Client: My target is a HicB family antitoxin from a type II toxin-antitoxin system in Actinomycetota: MKDYLVIYEQAEDGGWGAHSPDVEGVYALGRTREEVEARMVEALSAHLDHLRERGEPVPEPHTEAGRVAA

My starting binder is this nanobody: QLQLQESGPGLVKPSETLSLTCTVSGGSDPIFSYQWGWIRQPPGKGLEWIGHIDFLGHADYNPSLENRVTISVDTSKNQFSLKLSSVTAADTAVYYCARVSARGFRRDSFDYRGQGTLVTVSS

Co-folded model of the target and the binder:
């Protein structure tokens, strides 16, 4: 089972978004971090399954995240 | 090339339901990805975000409208729709469907939109 990096961003109005740098066109939006996390899991899984059902290439995870103290 | 086209009646009577459909074309199964939304511009005013939906049917709405608005998606037709109930003259506006921008995550940020359709609420 492959793990994809997910980036979570909070908007100015307090809502949340999520996307994966390795999977184009999959992102989730919501009011809370927990809601977006759940939506992103569902959206990513469904999107990858759709690609497999169509016989299309499934993107491979190839991005890592880091943190640097400033 | 991604294209979005609004369709629906241009005139709606007060207290009735405004109903619009957006057809998304350009590419293979375009609606099966991304987030899709509705915005409007009342005469002489700025753009107002109405809501958005993902291809799985999860929708979020502008709190000022959420009791009157429903957004739906039909992935088999590459369409999503807007229903706004109990309309008044204040709901007269140009309505746009659009793709929600992924960058910076803002509910009112869009990277593609349709040409827009004027809906007038009048007797």
């Amino acid at each position: 089972m492959k793990d994809y990096l997910v980036i979570y961003e909070q908007a100015e109005d307090g809502g949340w978004g999520a996307h994966s740098p390795d999977v184009e066109g999959v992102y989730a939006l919501g009011r809370t971090r927990e809601e977006v996390e759940a939506r992103m899991v569902e959206a990513l899984s469904a999107h990858l399954d759709h690609l497999r059902e169509r016989g299309e290439p499934v993107p491979e995870p190839h991005t890592e995240a880091g943190r640097v103290a400033a | 090339q991604l294209q979005l086209q609004e369709s629906g009646p241009g005139l709606v009577k007060p207290s009735e339901t405004l109903s619009l459909t957006c057809t998304v074309s350009g590419g293979s199964d375009p609606i099966f990805s991304y987030q899709w939304g509705w915005i409007r511009q009342p005469p002489g005013k700025g753009l107002e975000w109405i809501g958005h939906i993902d291809f799985l049917g999860h929708a979020d709405y502008n709190p000022s409208l959420e009791n009157r608005v429903t957004i739906s998606v039909d992935t088999s037709k590459n369409q999503f729709s807007l229903k706004l109930s109990s309309v008044t003259a204040a709901d007269t506006a140009v309505y746009y469907c659009a793709r929600v921008s992924a960058r910076g995550f803002r509910r009112d940020s869009f990277d593609y939109r349709g040409q827009g359709t004027l809906v007038t609420v009048s007797s």

What does the site look like?

Consultant: It includes a target strand carrying Ala28 and Leu29, the preceding loop with Gly25 and Tyr27, and a helix presenting Arg39, Glu42, Ala46, His50 and Arg54. Other strands contribute Glu9 and His19. Numbering is sequential along each chain, with no antibody scheme. All structures and binding outcomes here are computed, not measured.

Client: Is the binder mutant Phe32Ile/Leu56Tyr/Phe105Leu stronger than the starting design?

Consultant: No, it is predicted to be far weaker. Originally, Phe32 in CDR1 rests on target His50, Leu56 in CDR2 on the helix, and Phe105 in CDR3 on the strands. The mutant has no reliable modelled placement, so contacts cannot explain the loss.

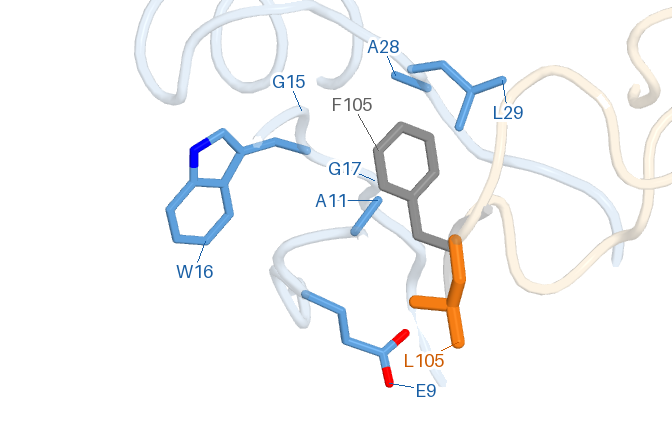
Phe105Leu is shown with the old side chain gray, the new one orange, and target residues including Glu9, Trp16 and Leu29 blue. Each close-up shows one of several predicted models, with close polar atoms joined by dashes; the text counts only contacts that most of the models share.

Client: If I drop Asp29Thr/Gly104Asn/Phe105Tyr from the panel, do I miss a better binder?

Consultant: No, predicted binding is about the same. In CDR1, Thr29 gives up aspartate's salt bridge to target Arg54 and hydrogen bond to His50. In CDR3, Asn104 only grazes the target, while Tyr105 adds a hydrogen bond to target His19. Gains and losses may cancel.

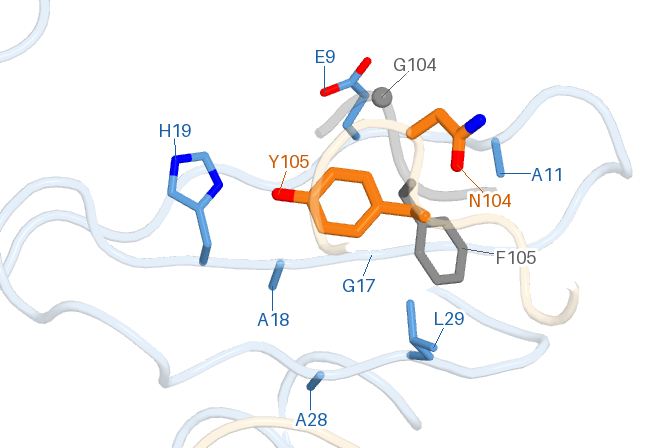
Phe105Tyr and Gly104Asn are shown with target Glu9, Ala11 and His19.

Client: Explain what Arg103Lys/Phe105Met does to binding.

Consultant: It leaves predicted binding essentially unchanged, so the starting design remains the running best. Neither residue at CDR3 position 103 holds a steady contact. Met105 still lies against target Glu9 and Gly17, trading Trp16 and Leu29 for His19, which suggests the aromatic ring is dispensable.

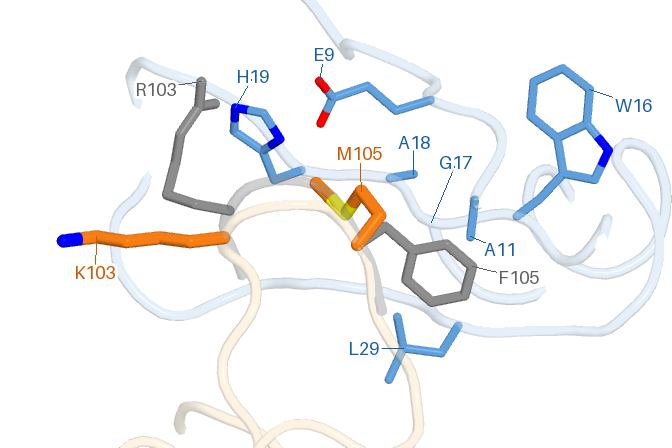
Phe105Met and Arg103Lys are shown with target Glu9, Gly17 and His19.

Client: So if I introduce Tyr34Gly/Ala102Glu/Phe105Gly, does binding go down?

Consultant: No, predicted binding rises sharply, making this the running best. Gly34 in CDR1 loses the ring's packing but keeps the backbone hydrogen bond to target Gly25. In CDR3, Glu102 stays against target Tyr27 and adds a hydrogen bond to the Gly25 backbone, while Gly105 merely brushes the strands. Binder Arg103 now reaches target Glu9 and His19. Removing two rings may let CDR3 settle better, though no replacement can be credited alone.

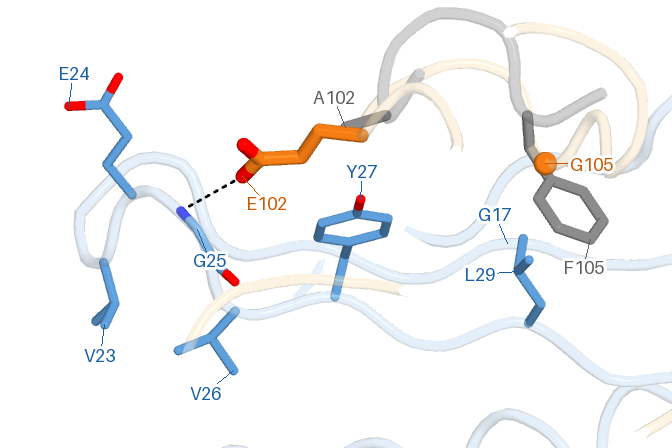
Phe105Gly and Ala102Glu are shown with target Gly25, Tyr27 and Leu29.

Client: Is Leu56Phe/Ser101Trp a stronger binder than the running best?

Consultant: No, it is predicted to be much weaker. Leu56 touches target Glu42 and Ala46, whereas Phe56 keeps only Glu42. Trp101 in CDR3, like serine, hardly meets target Tyr27, and binder Gly34 loses its backbone bond. The added bulk may shift the loops.

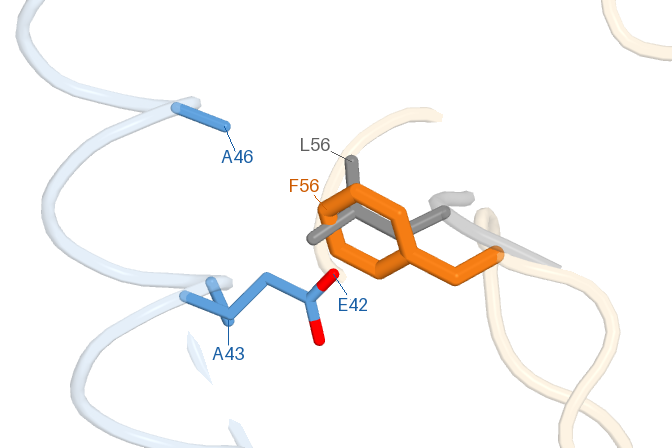
Leu56Phe is shown with target Glu42, Ala43 and Ala46.

Client: Would dropping Gln35Phe/Arg106Leu mean missing a better binder?

Consultant: No, predicted binding declines steeply. The amide of Gln35 in CDR1 hydrogen-bonds to the backbone of target Tyr27. Phenylalanine cannot, although it adds contact with Ala28. Leu106 in CDR3 gains packing on target Ala11, but binder Glu102 and Arg103 lose hydrogen bonds. The extra nonpolar contact apparently fails to compensate.

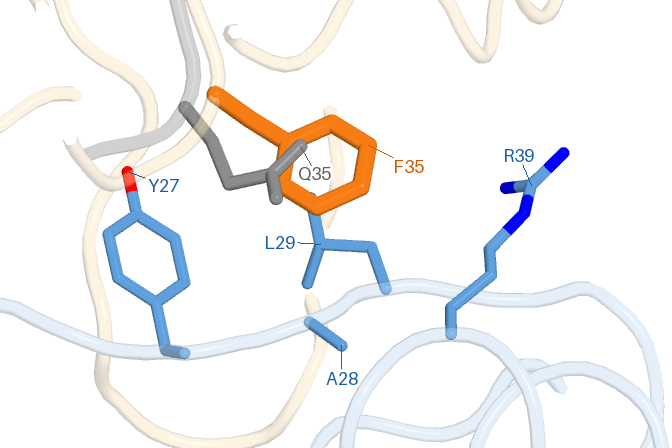
Gln35Phe is shown with target Tyr27, Ala28 and Leu29.

Client: What does Ser101Ile/Arg107Gly do to binding?

Consultant: It severely impairs predicted binding. In CDR3, Ser101 only skims target Tyr27, while Arg107 forms a salt bridge with target Asp13 that glycine cannot make. That loss could matter, but the mutant's placement is too uncertain to tell.

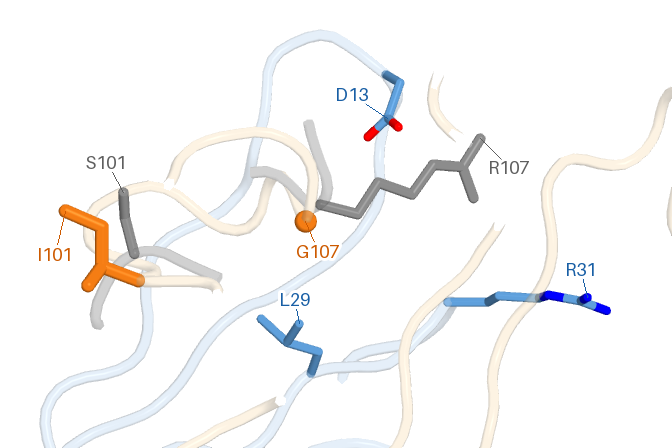
Arg107Gly and Ser101Ile are shown with target Asp13, Leu29 and Arg31.

Client: If I introduce Gln35Asn/Arg103Tyr, does binding go down?

Consultant: No, it is predicted to go up, and this becomes the running best. Asn35, one carbon shorter, preserves both hydrogen bonds to target Tyr27 and the packing on Tyr27 and Leu29. Tyr103 stays against target His19 but loses arginine's hydrogen bond there and its salt bridge to Glu9. These contacts do not explain the gain.

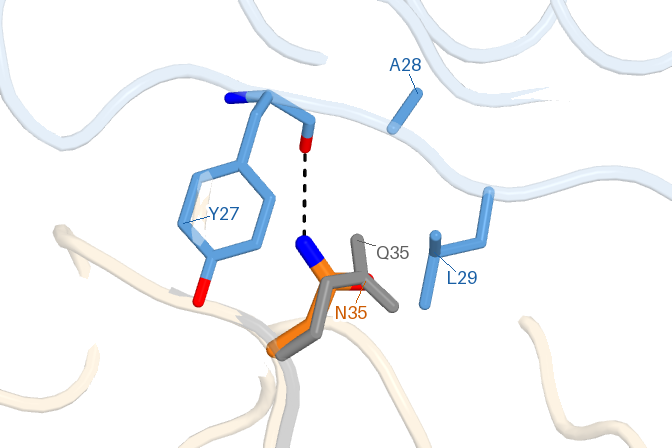
Gln35Asn is shown with target Tyr27, Ala28 and Leu29.

Client: Is Phe32Gln/Ser33Gly stronger than the running best?

Consultant: Yes, it is predicted to be stronger, and both CDR1 replacements carry forward. Gln32 lies on target His50, as phenylalanine does. Ser33 rests on target Gly25, whereas Gly33 makes a backbone-to-backbone hydrogen bond with Tyr27. Binder Gly34 releases target Gly25, and binder Phe55 gains contact with Val26. Glycine's flexibility may allow this new backbone pairing.

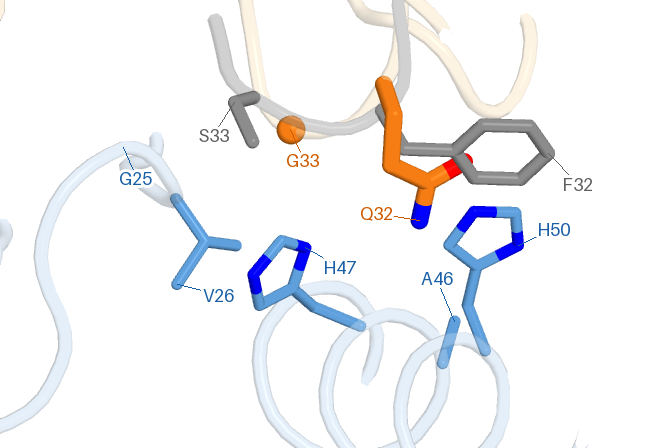
Phe32Gln and Ser33Gly are shown with target Gly25, Val26, His47 and His50.

Client: If I leave out Gln32Tyr/Tyr103Met, do I miss a better binder?

Consultant: No, computed binding falls a long way. Tyr32 still meets target His50, while Met103 exchanges packing on target His19 for a backbone hydrogen bond to Tyr27. Binder Asn35 loses its backbone bond and packing with that same tyrosine, so the centre of the interface may be disturbed.

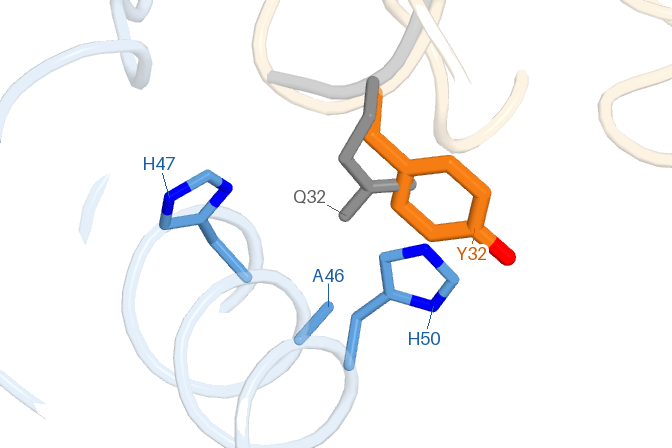
Gln32Tyr is shown with target Ala46, His47 and His50.

Client: Explain what Asn35Met/Gly105Asn does to binding.

Consultant: It greatly weakens predicted binding. Met35 reaches target Ala28 but lacks the amide that bonds to the Tyr27 backbone, and binder Gly33 loses its pairing too. Asn105 engages target Glu9, Gln10 and Ala11, where glycine makes little contact. Either larger side chain could be displacing the loops.

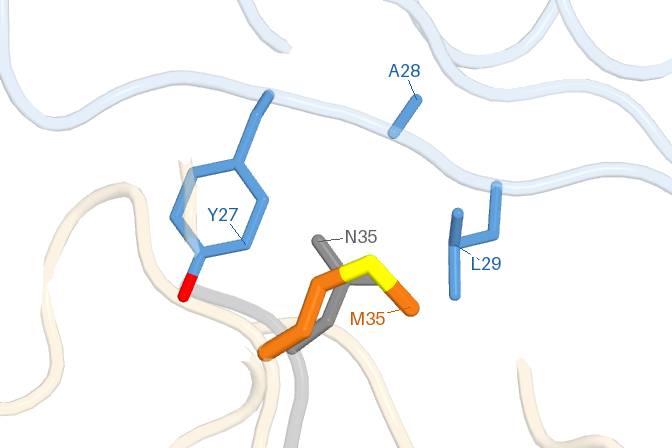
Asn35Met is shown with target Tyr27, Ala28 and Leu29.

Client: So with Ser28Asn/Tyr103Asn, does binding drop?

Consultant: No, it holds steady in the prediction, and the running best stays. Asn28 in CDR1 loses serine's hydrogen bond to target Arg54, while Asn103 replaces ring packing on target His19 with a hydrogen bond. Both positions seem tolerant, unless the effects offset each other.

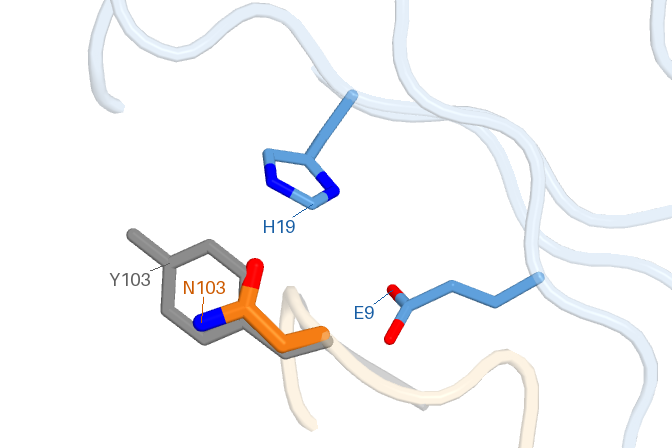
Tyr103Asn is shown with target Glu9 and His19.

Client: Is Asp29Gln/Gly33Tyr a stronger binder than the running best?

Consultant: No, it is modelled as far weaker. Neutral Gln29 loses the salt bridge to target Arg54 and the hydrogen bond to His50. Tyr33 gains contact with target Gly25, Val26 and His47 but forfeits the backbone pairing with Tyr27. Since the mutant containing Asp29Thr tolerates losing the charge, I suspect Tyr33 more, although the backgrounds differ.

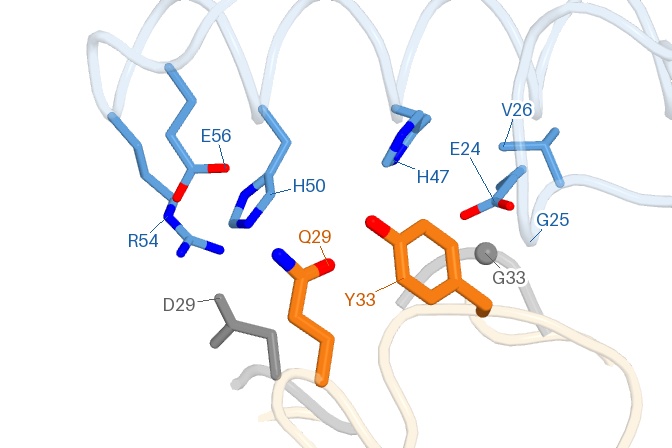
Gly33Tyr and Asp29Gln are shown with target Gly25, His47, His50 and Arg54.

Client: Would cutting Asn35Tyr/Leu56Arg/Glu102Ile from the panel cost me a better binder?

Consultant: No, predicted binding is much poorer. Tyr35 hydrogen-bonds to the target backbone at Leu29 in place of Tyr27, nonpolar Ile102 cannot bond to target Gly25, and binder Gly33 loses its pairing. Arg56 keeps leucine's helix contacts and adds a salt bridge to target Glu42, apparently too little to make up the difference.

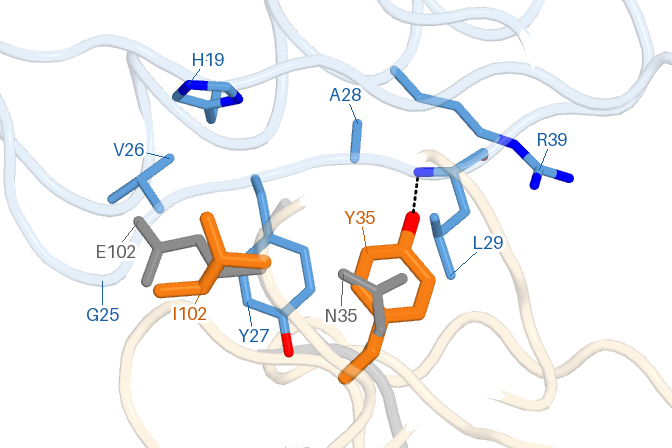
Asn35Tyr and Glu102Ile are shown with target Gly25, Tyr27 and Leu29.

Client: What does Asn35Val/His58Arg do to binding?

Consultant: It leaves predicted binding about level, so neither replacement is kept. Val35 loses the side-chain hydrogen bond but retains the backbone bond to target Tyr27 and the packing on Tyr27 and Leu29. Compactness may therefore matter more than the amide. Compensation is also possible: Arg58 in CDR2 turns a hydrogen bond with target Glu42 into a salt bridge, though it sits near the target's positive Arg39.

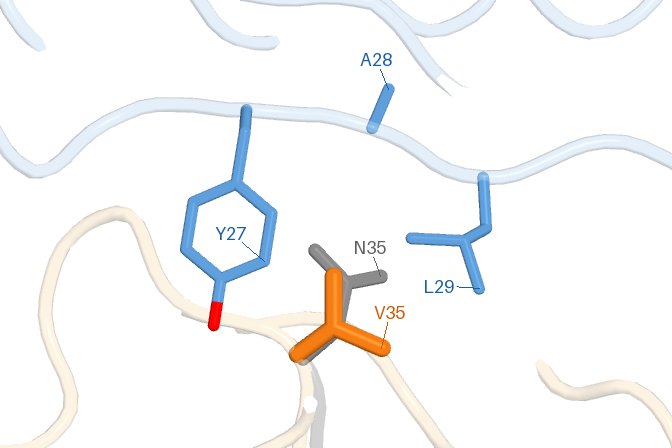
Asn35Val is shown with target Tyr27, Ala28 and Leu29.

Client: If I introduce Ser28Gly/Tyr103Thr, does binding go down?

Consultant: No, it is expected to hold steady, and the running best is unchanged. Gly28 has no hydroxyl to bond with target Arg54, and Thr103 sits against target His19 as tyrosine does. Neither that bond nor the large ring appears essential.

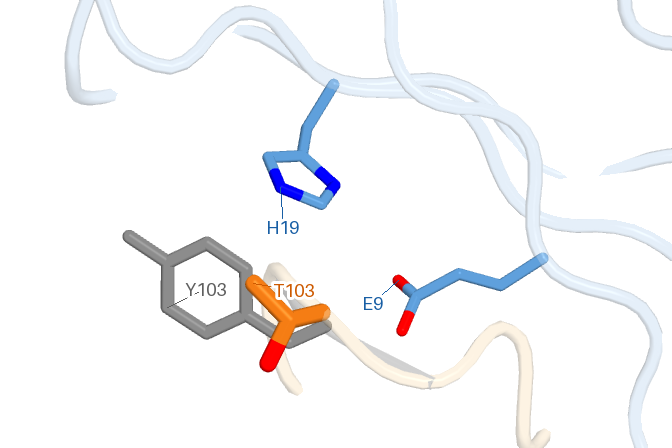
Tyr103Thr is shown with target Glu9 and His19.

Client: Which design is best overall?

Consultant: The one carrying Phe32Gln/Ser33Gly/Tyr34Gly/Gln35Asn/Ala102Glu/Arg103Tyr/Phe105Gly. It is predicted to bind far better than the start, with a confidently modelled interface. Its sequence is: QLQLQESGPGLVKPSETLSLTCTVSGGSDPIQGGNWGWIRQPPGKGLEWIGHIDFLGHADYNPSLENRVTISVDTSKNQFSLKLSSVTAADTAVYYCARVSEYGGRRDSFDYRGQGTLVTVSS

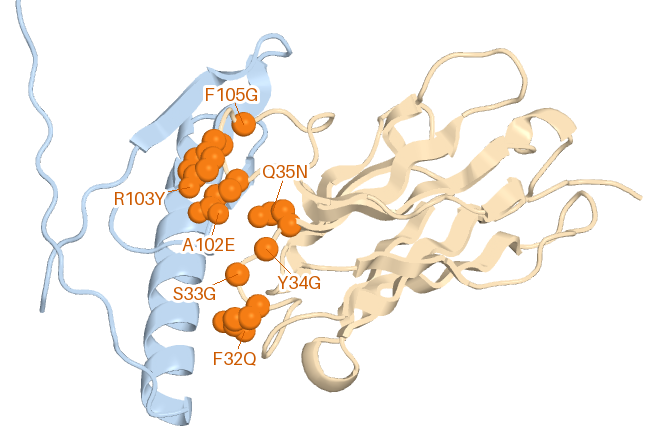
The whole complex is shown with the target pale blue, the binder pale orange, and side chains that differ from the start as orange spheres.

Client: So what does this target want from a binder?

Consultant: The predictions favor close hydrogen bonding around target Gly25 and Tyr27. Binder Gly33, Asn35 and Val100 bond to Tyr27 through their backbones, and Glu102 reaches Gly25. That suggests glycine at binder positions 33, 34 and 105, a compact residue at 35, and a hydrogen-bonding side chain at 102.

Around that core, the favored design sets the binder's nonpolar Phe55 and Leu56 against the helix, Gln32 on target His50, and His58 by target Glu42. It also pairs binder Asp29 with target Arg54, binder Asp60 with target Arg31 and Arg39, and binder Arg107 with target Asp13. Binder position 28 looks permissive, and 103 accepts tyrosine, asparagine or threonine against target His19.

The predictions disfavor mutants with aromatics or methionine at 35, tyrosine at 33, larger residues at 56 or 101, or glycine at 107. Every mutant combines replacements, so these preferences are inferences, but added contacts repeatedly fail to help when hydrogen bonds around target Gly25 and Tyr27 are lost without new ones taking their place.